# Mutating a nanobody against transcription elongation factor GreAB

The starting design was a 118-residue nanobody modelled against the bacterial transcription elongation factor GreAB.

Target sequence: MSTMTSNRTIYITKADMTRLRSLIESMKSSREDLKTLRAELDQAQVVTAEELPEDVISMNSKASLRDLETDELMVYTLVFPAKANIDEGMISVLAPIGTAMLGRKVGDEFAWQIPAGTVRLKVENVLYQPEAAGHFNL

Starting nanobody: QVQLVETGGGLVQAGGSLRLSCATSGFSVSKFAMGWYRQAPGKERELVASILRGGRTFYADSVKGRFTISRDNAKNTISLEMNSLKPDDTAVYYCNIDPFFRADDDNWGQGTQVTVSS

Folding the sequences together gives this model.
Amino acid sequence: MSTMTSNRTIYITKADMTRLRSLIESMKSSREDLKTLRAELDQAQVVTAEELPEDVISMNSKASLRDLETDELMVYTLVFPAKANIDEGMISVLAPIGTAMLGRKVGDEFAWQIPAGTVRLKVENVLYQPEAAGHFNL
Amino acid sequence: QVQLVETGGGLVQAGGSLRLSCATSGFSVSKFAMGWYRQAPGKERELVASILRGGRTFYADSVKGRFTISRDNAKNTISLEMNSLKPDDTAVYYCNIDPFFRADDDNWGQGTQVTVSS
């Protein structure tokens, strides 16, 4: 289940918000995966790149996630759809895991309900964040 | 590049058994939840069985107790053992990465035809 609780603060830069809103508006609005992403954006706290904590997953960030059932570490880069490449760990923001990663910080846990059961993940580290590295034109 | 090749289908009489195999390349089956799907003539594709990274499985009610999904990490394959087959199991069977990890539905293999005669 996506955690859309009012207790969570999901940080997104203005630049990422603008690009994500543009992405959604360029697509058919009836898709279920767009509803989840749109809801996340509606509740997000918009910040400047300077205000974004370094441990938050922004667009183009590389993060390590811990699978809480298997204890395995996974490394994904959160990307816009055109750059998605599952072989290289580049996960589209439109994939459910990508939508769940966006705006999360180190220590956050999230669960996703699928027919096979529950996928439980914890953000363990942000290995690269463009804003922290000064990389603003990604 | 992700490739999915389904094999093992064929014609079998009701009550018979088949074992389907899904050869994958371009990713490791150990890193993702995987599923078997089927599409019967005139129907939409439906999930038949799933296996999580940790080994937990899910089965559609129509196949529960008759089908078994398994994963072989060394061979990078996913299998579906199908027992007590019924004519209603007739379909093209496909494997894929669980949609949790992907945004679109366009990356499918050719599938393998299973036909169950009465």

Numbering runs sequentially along each chain, without an antibody scheme. Every structure and effect on binding described here was computed rather than measured.

The binder's CDR3 loop placed F100 against target P96, I97, W112 and L121, with a backbone hydrogen bond to target I97. Binder F101 also met target I97, while binder F32 and I97 rested on target I86. In CDR2, L52 and F58 covered the target's I114 to A116 stretch, and R53 and R56 formed salt bridges with target E72 and E69, respectively.

Each mutant was built from and compared with the reference, the best design so far.

## Mutant 1: S50->H, R53->S, F101->L

Together, S50->H, R53->S and F101->L greatly reduced predicted binding. Serine could not replace binder R53's salt bridge to target E72, and leucine offered target I97 less surface. No reliable pose emerged, so these causes remained conjecture.

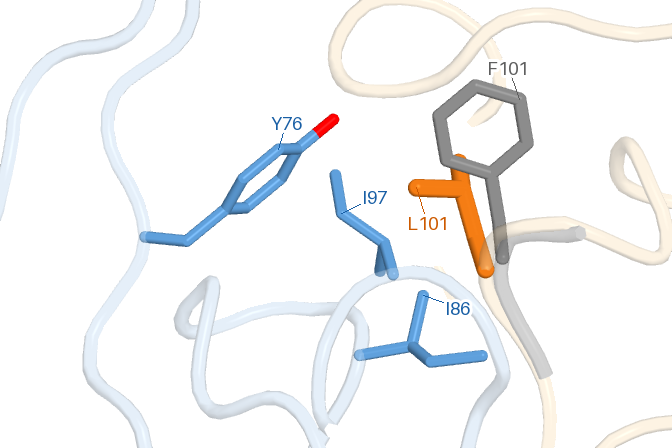
F101->L near target Y76, I86 and I97, with the old side chain gray, the new one orange and target residues blue. Throughout, dashed lines are the polar contacts of just the one model drawn; the text follows the consensus of the predictions, so the two can differ.

## Mutant 2: R56->L, D98->E, F101->L

R56->L, D98->E and F101->L were computed to be highly unfavorable. The charge that paired binder R56 with target E69 was removed, and binder D98, which had grazed target I114, was lengthened. The binder could not be placed with confidence.

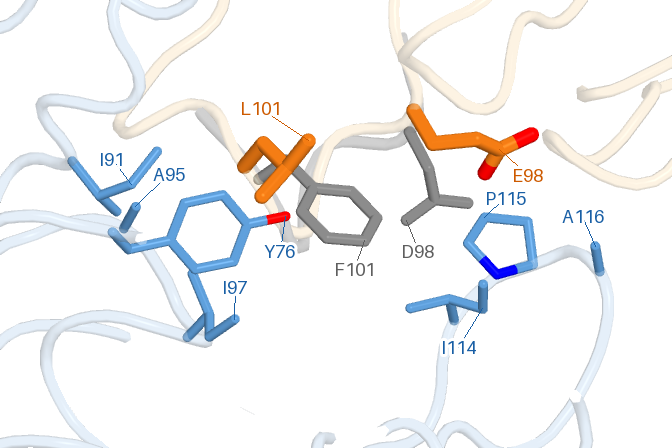
F101->L and D98->E with target Y76, I97 and I114.

## Mutant 3: F100->G

F100->G alone was predicted to be very harmful. Glycine kept the backbone hydrogen bond to target I97 but lost all packing against target P96, I97, W112 and L121. That bond apparently could not suffice without a side chain covering this hydrophobic patch.

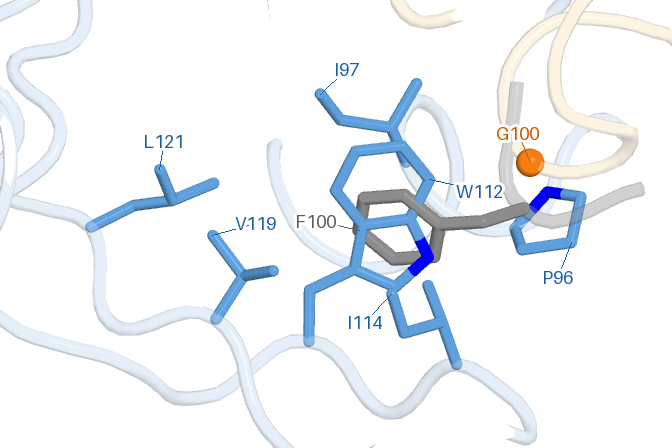
F100->G with target P96, I97, W112 and L121.

## Mutant 4: S50->G, F100->N, R102->L

S50->G, F100->N and R102->L left predicted binding essentially unchanged, and were not kept. Binder N100 retained the backbone bond and still lay against target P96 and W112, suggesting that an aromatic ring was dispensable. Binder positions 50 and 102 made little or no contact either way, and L52 lost target I114.

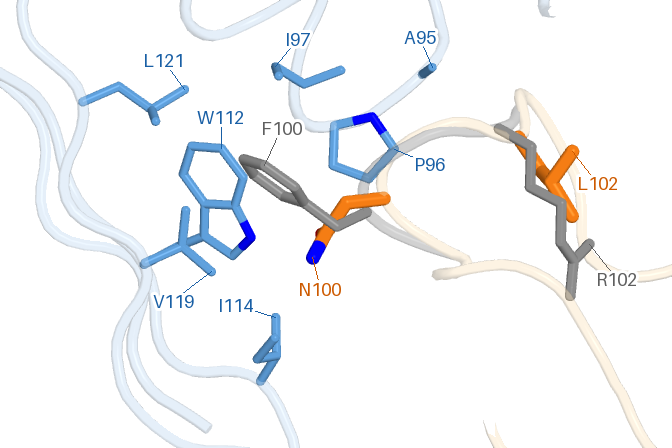
F100->N and R102->L with target A95, P96 and W112.

## Mutant 5: T57->F

T57->F was predicted to be harmless but offered no gain, so the reference stood. Both side chains only brushed target A116, which probably left the new ring little to bury itself against.

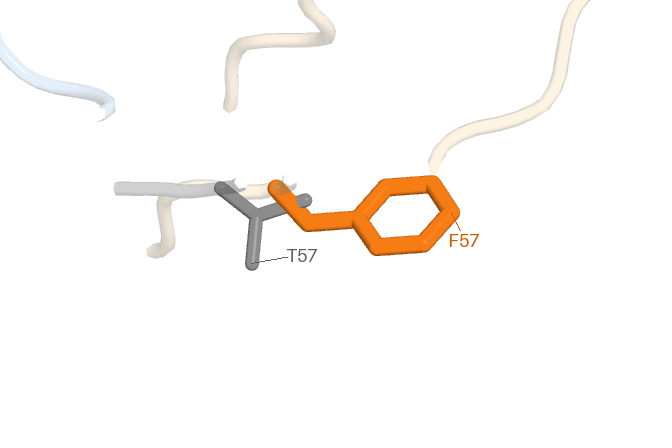
T57->F, with no target residue near enough to draw.

## Mutant 6: F27->W, F32->Y, F101->L

With F27->W, F32->Y and F101->L, predicted binding was sharply reduced. Binder F32 had rested on target I86, and F27 had skimmed target D87. Enlarging both may have crowded CDR1, but there was no dependable pose to check, and F101->L was again a suspect.

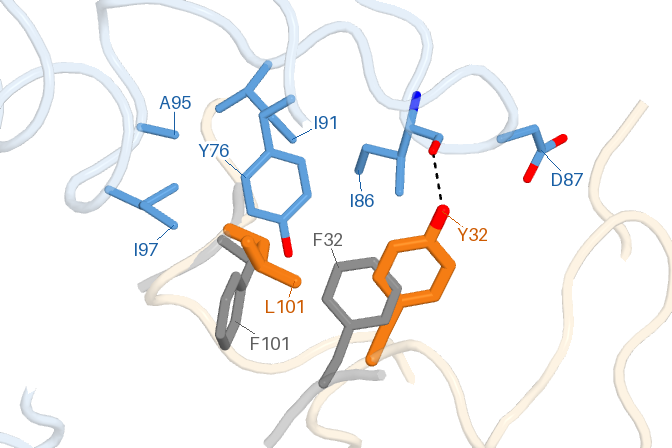
F101->L and F32->Y with target Y76, I86 and I97.

## Mutant 7: R53->K, F100->I, F101->Y

R53->K, F100->I and F101->Y left predicted binding about unchanged and were not carried forward. Binder K53 formed salt bridges with target D67 and E72. Binder I100 kept the backbone bond and packing on target P96, I97 and W112, while Y101 still met target I97. Each replacement seemed to preserve its predecessor's role.

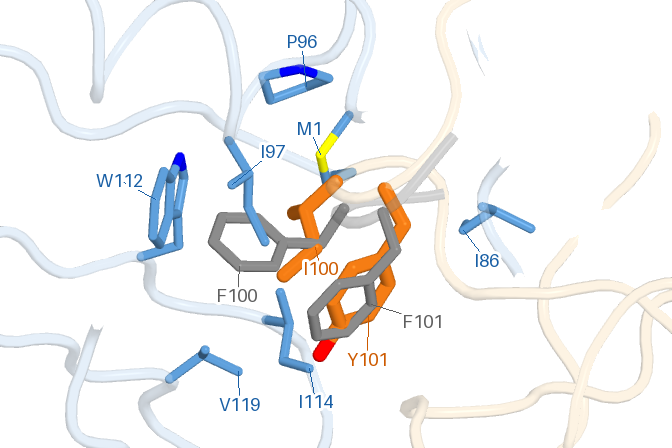
F100->I and F101->Y with target P96, I97 and W112.

## Mutant 8: L52->V, P99->R, F101->L

L52->V, P99->R and F101->L were computed to be strongly unfavorable, and gave no trustworthy pose. Valine shortened a side chain that had reached target I114, and losing proline may have loosened CDR3. Every mutant containing F101->L had now fared badly, although none isolated it.

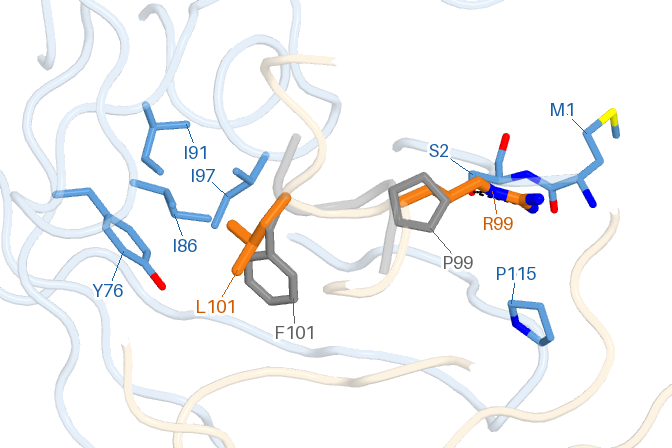
F101->L and P99->R with target Y76, I97 and P115.

## Mutant 9: F27->M

F27->M reduced predicted binding. Both side chains scarcely reached target D87, so the local contacts did not explain this. Elsewhere, CDR1 gained contacts with target D87 and Y76, while binder L52 and F58 lost target I114 and P115, respectively. Those losses may have outweighed the gains.

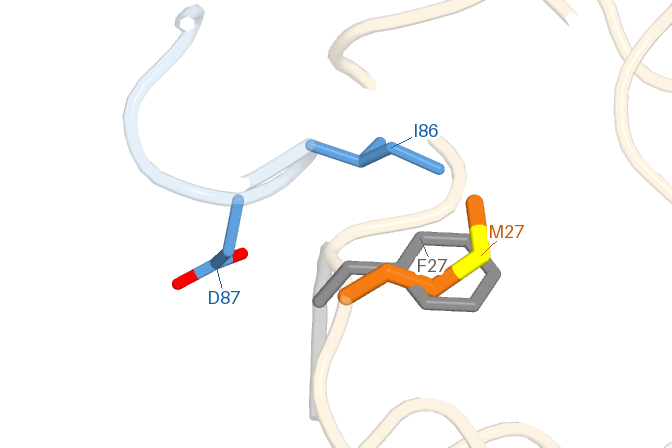
F27->M near target I86 and D87, with the old binder laid onto the new pose.

## Mutant 10: P99->G, F101->Y, A103->E

P99->G, F101->Y and A103->E were predicted to be harmful. The binder shifted: G99 hydrogen-bonded to target I97 and W112, and Y101 moved to target I86. Binder E103 gave up alanine's contact with target L94, and F100 left target P96. The new bonds apparently did not repay the disrupted packing.

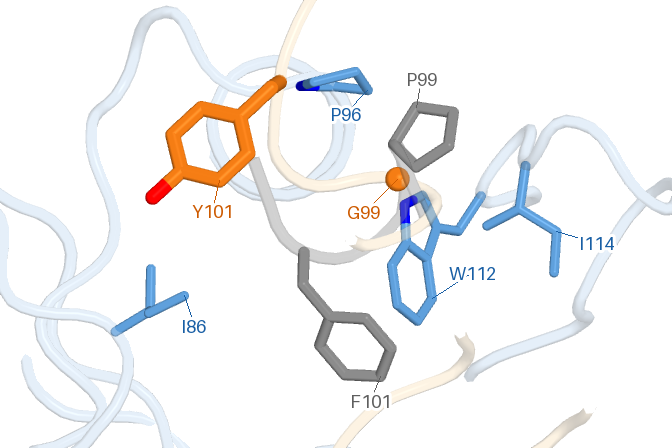
F101->Y and P99->G near target I86, P96 and W112, with the old binder laid onto the new pose.

## Mutant 11: F100->I, R102->G, D104->G

Combining F100->I, R102->G and D104->G greatly reduced predicted binding and left the pose uncertain. Binder I100 had been tolerated in mutant 7, and R102 and D104 had made little or no target contact. The paired glycines may have made CDR3 too flexible.

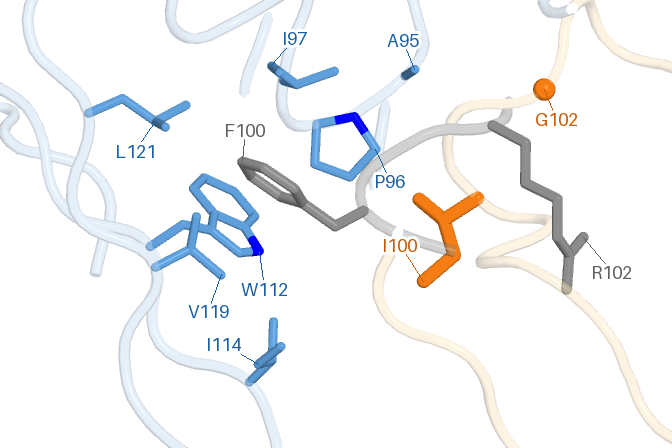
F100->I and R102->G laid onto the reference pose, near target A95, P96 and W112.

## Mutant 12: G26->H, R53->H, T57->I

G26->H, R53->H and T57->I improved predicted binding, and this mutant became the reference. Binder H53 traded the salt bridge with target E72 for a hydrogen bond to D67 and packed against target D67, M74 and W112. A polar ring plausibly suited this border between acidic and hydrophobic surfaces.

Binder H26 and I57 made little or no contact, but V2 gained target I86, and K31 and F32 engaged target Y76. No single mutation could be credited.

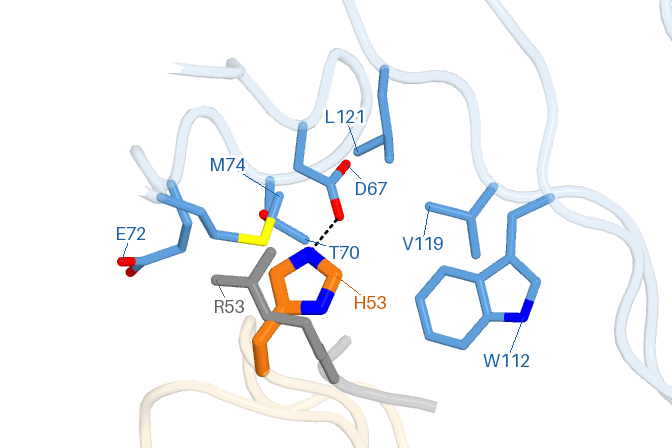
R53->H with target D67, E72, M74 and W112.

## Mutant 13: F32->I

F32->I was computed to be favorable and joined the reference. Isoleucine kept target I86 but released Y76. Binder S28 gained hydrogen bonds to target D87 and F58 reached target V119, although binder V2, K31 and F100 lost some contact. The smaller hydrophobic side chain may have let CDR1 settle against target D87.

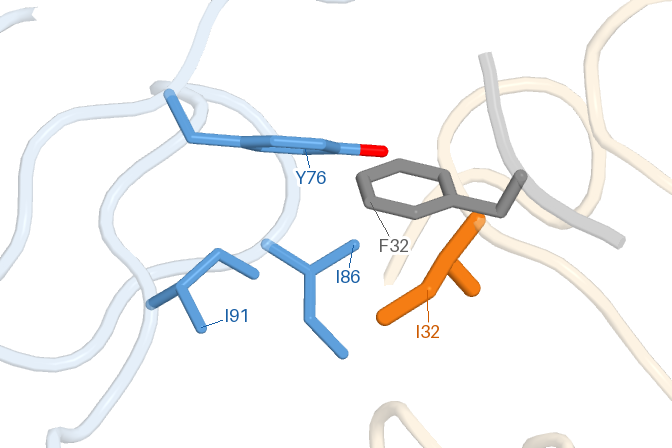
F32->I with target Y76, I86 and I91.

## Mutant 14: A33->Q, S50->T, F100->H

A33->Q, S50->T and F100->H were predicted to be severely harmful. Binder A33 had been nestled against target W112, whereas Q33 only grazed target Y76. Binder H100 kept the backbone bond and hydrogen-bonded to target W112, but lost packing on target P96, I97 and F110. Binder T50 made no lasting contact. Poorer coverage of the hydrophobic patch was a likely cause.

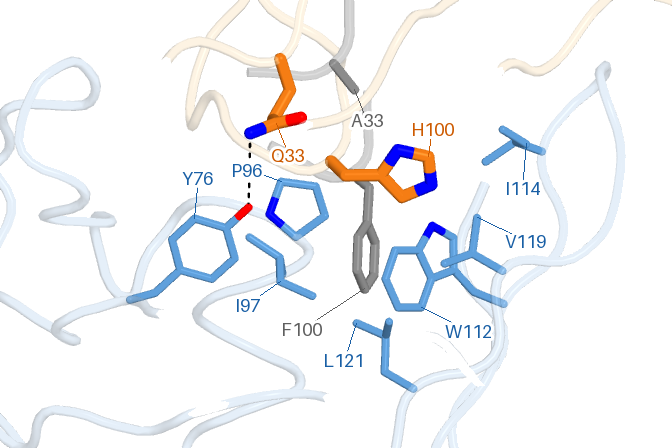
F100->H and A33->Q with target Y76, P96, I97 and W112.

## Mutant 15: F27->R, H53->W, D98->M

After F27->R, H53->W and D98->M, predicted binding was much reduced. Binder W53 touched more of the target, but the pose shifted. Binder positions 27 and 32 lost target I86, S28 lost its bonds to target D87, and M98 lacked aspartate's hydrogen bond to target W112. Extra contact in one place seemed to cost the fit elsewhere.

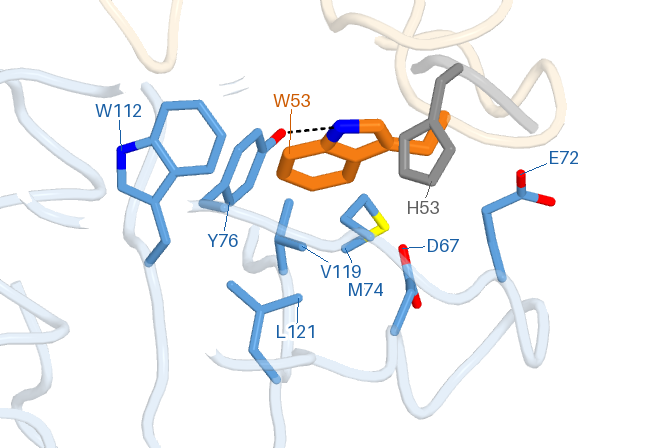
H53->W near target E72, M74, Y76 and W112, with the old binder laid onto the new pose.

## Mutant 16: H53->R, A103->D, D104->G

H53->R, A103->D and D104->G were predicted to be helpful, and all entered the reference. Binder D103 stayed on target L94 while adding a salt bridge to target R31 and a hydrogen bond to target S92. The longer glutamate in mutant 10 had found no steady partner, albeit alongside different mutations.

Binder G104 only brushed target R31. The restored R53 paired with target E72 again, while binder R56 lost a salt bridge to target D67. The new polar contacts plausibly drove the gain, but no mutation was isolated.

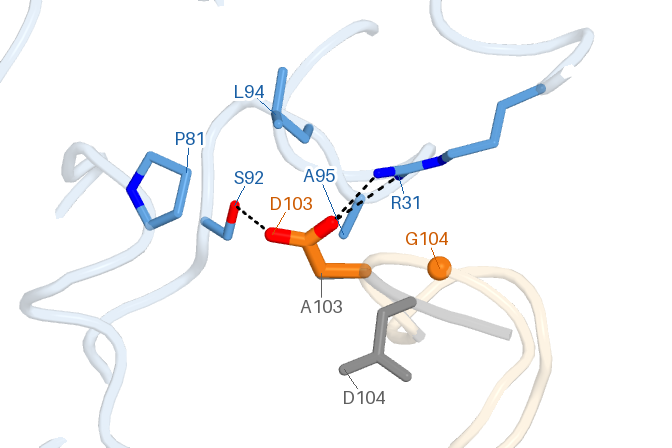
A103->D and D104->G with target R31, S92 and L94.

## Mutant 17: G54->S, F100->G, F101->P

G54->S, F100->G and F101->P were computed to be very unfavorable, with no credible pose. They removed both CDR3 rings from target I97 and W112, and altered binder G54, whose backbone had bonded to target E72. The result was consistent with the earlier effect of F100->G alone.

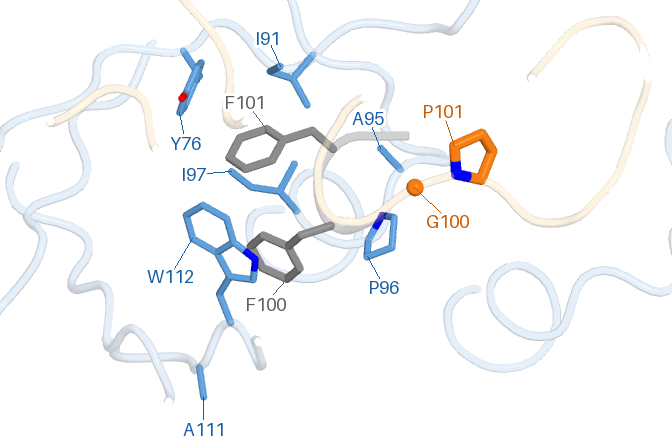
F100->G and F101->P laid onto the reference pose, near target Y76, P96, I97 and W112.

## The best design and what this target wants

Mutant 16 was the best design, with a confidently modelled interface and greatly improved predicted binding over the start. It carried G26->H, F32->I, T57->I, A103->D and D104->G, with position 53 back at arginine.

Final nanobody: QVQLVETGGGLVQAGGSLRLSCATSHFSVSKIAMGWYRQAPGKERELVASILRGGRIFYADSVKGRFTISRDNAKNTISLEMNSLKPDDTAVYYCNIDPFFRDGDDNWGQGTQVTVSS

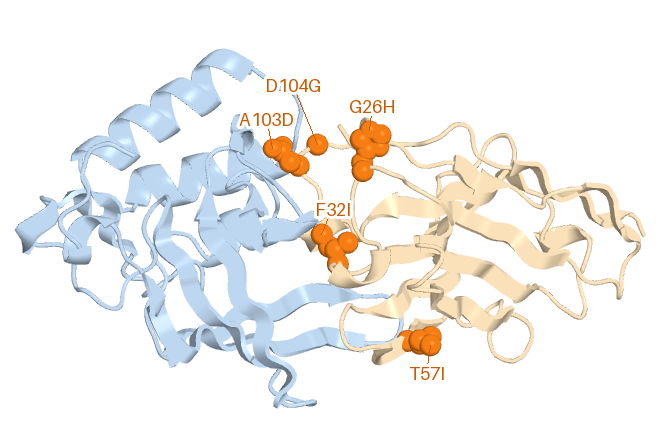
The final complex, with the target pale blue, the binder pale orange and side chains that differ from the start as orange spheres.

The predictions favored a binder that covered the hydrophobic patch at target P96, I97 and W112. At binder position 100, they favored a backbone bond to target I97 plus a side chain reaching both P96 and W112. Phenylalanine did this, as did isoleucine and asparagine in certain combinations. An aromatic residue appeared preferable at binder position 101, while binder A33, L52 and D98 surrounded target W112 and F58 lay along the target's I114 to V119 stretch.

Around that core, the predictions favored isoleucine over phenylalanine at binder position 32, joining F27 on target I86, with binder S28 bonding to target D87. They also favored complementary polar groups: arginine, lysine or histidine at binder position 53 facing target D67 or E72, and aspartate at 103 facing target R31 and S92.

They disfavored glycine at binder position 100 and methionine at 27. Less certainly, because these came with other mutations, they argued against leucine or proline at 101, replacing P99, glutamine at 33, tryptophan at 53, and glycines at both 102 and 104.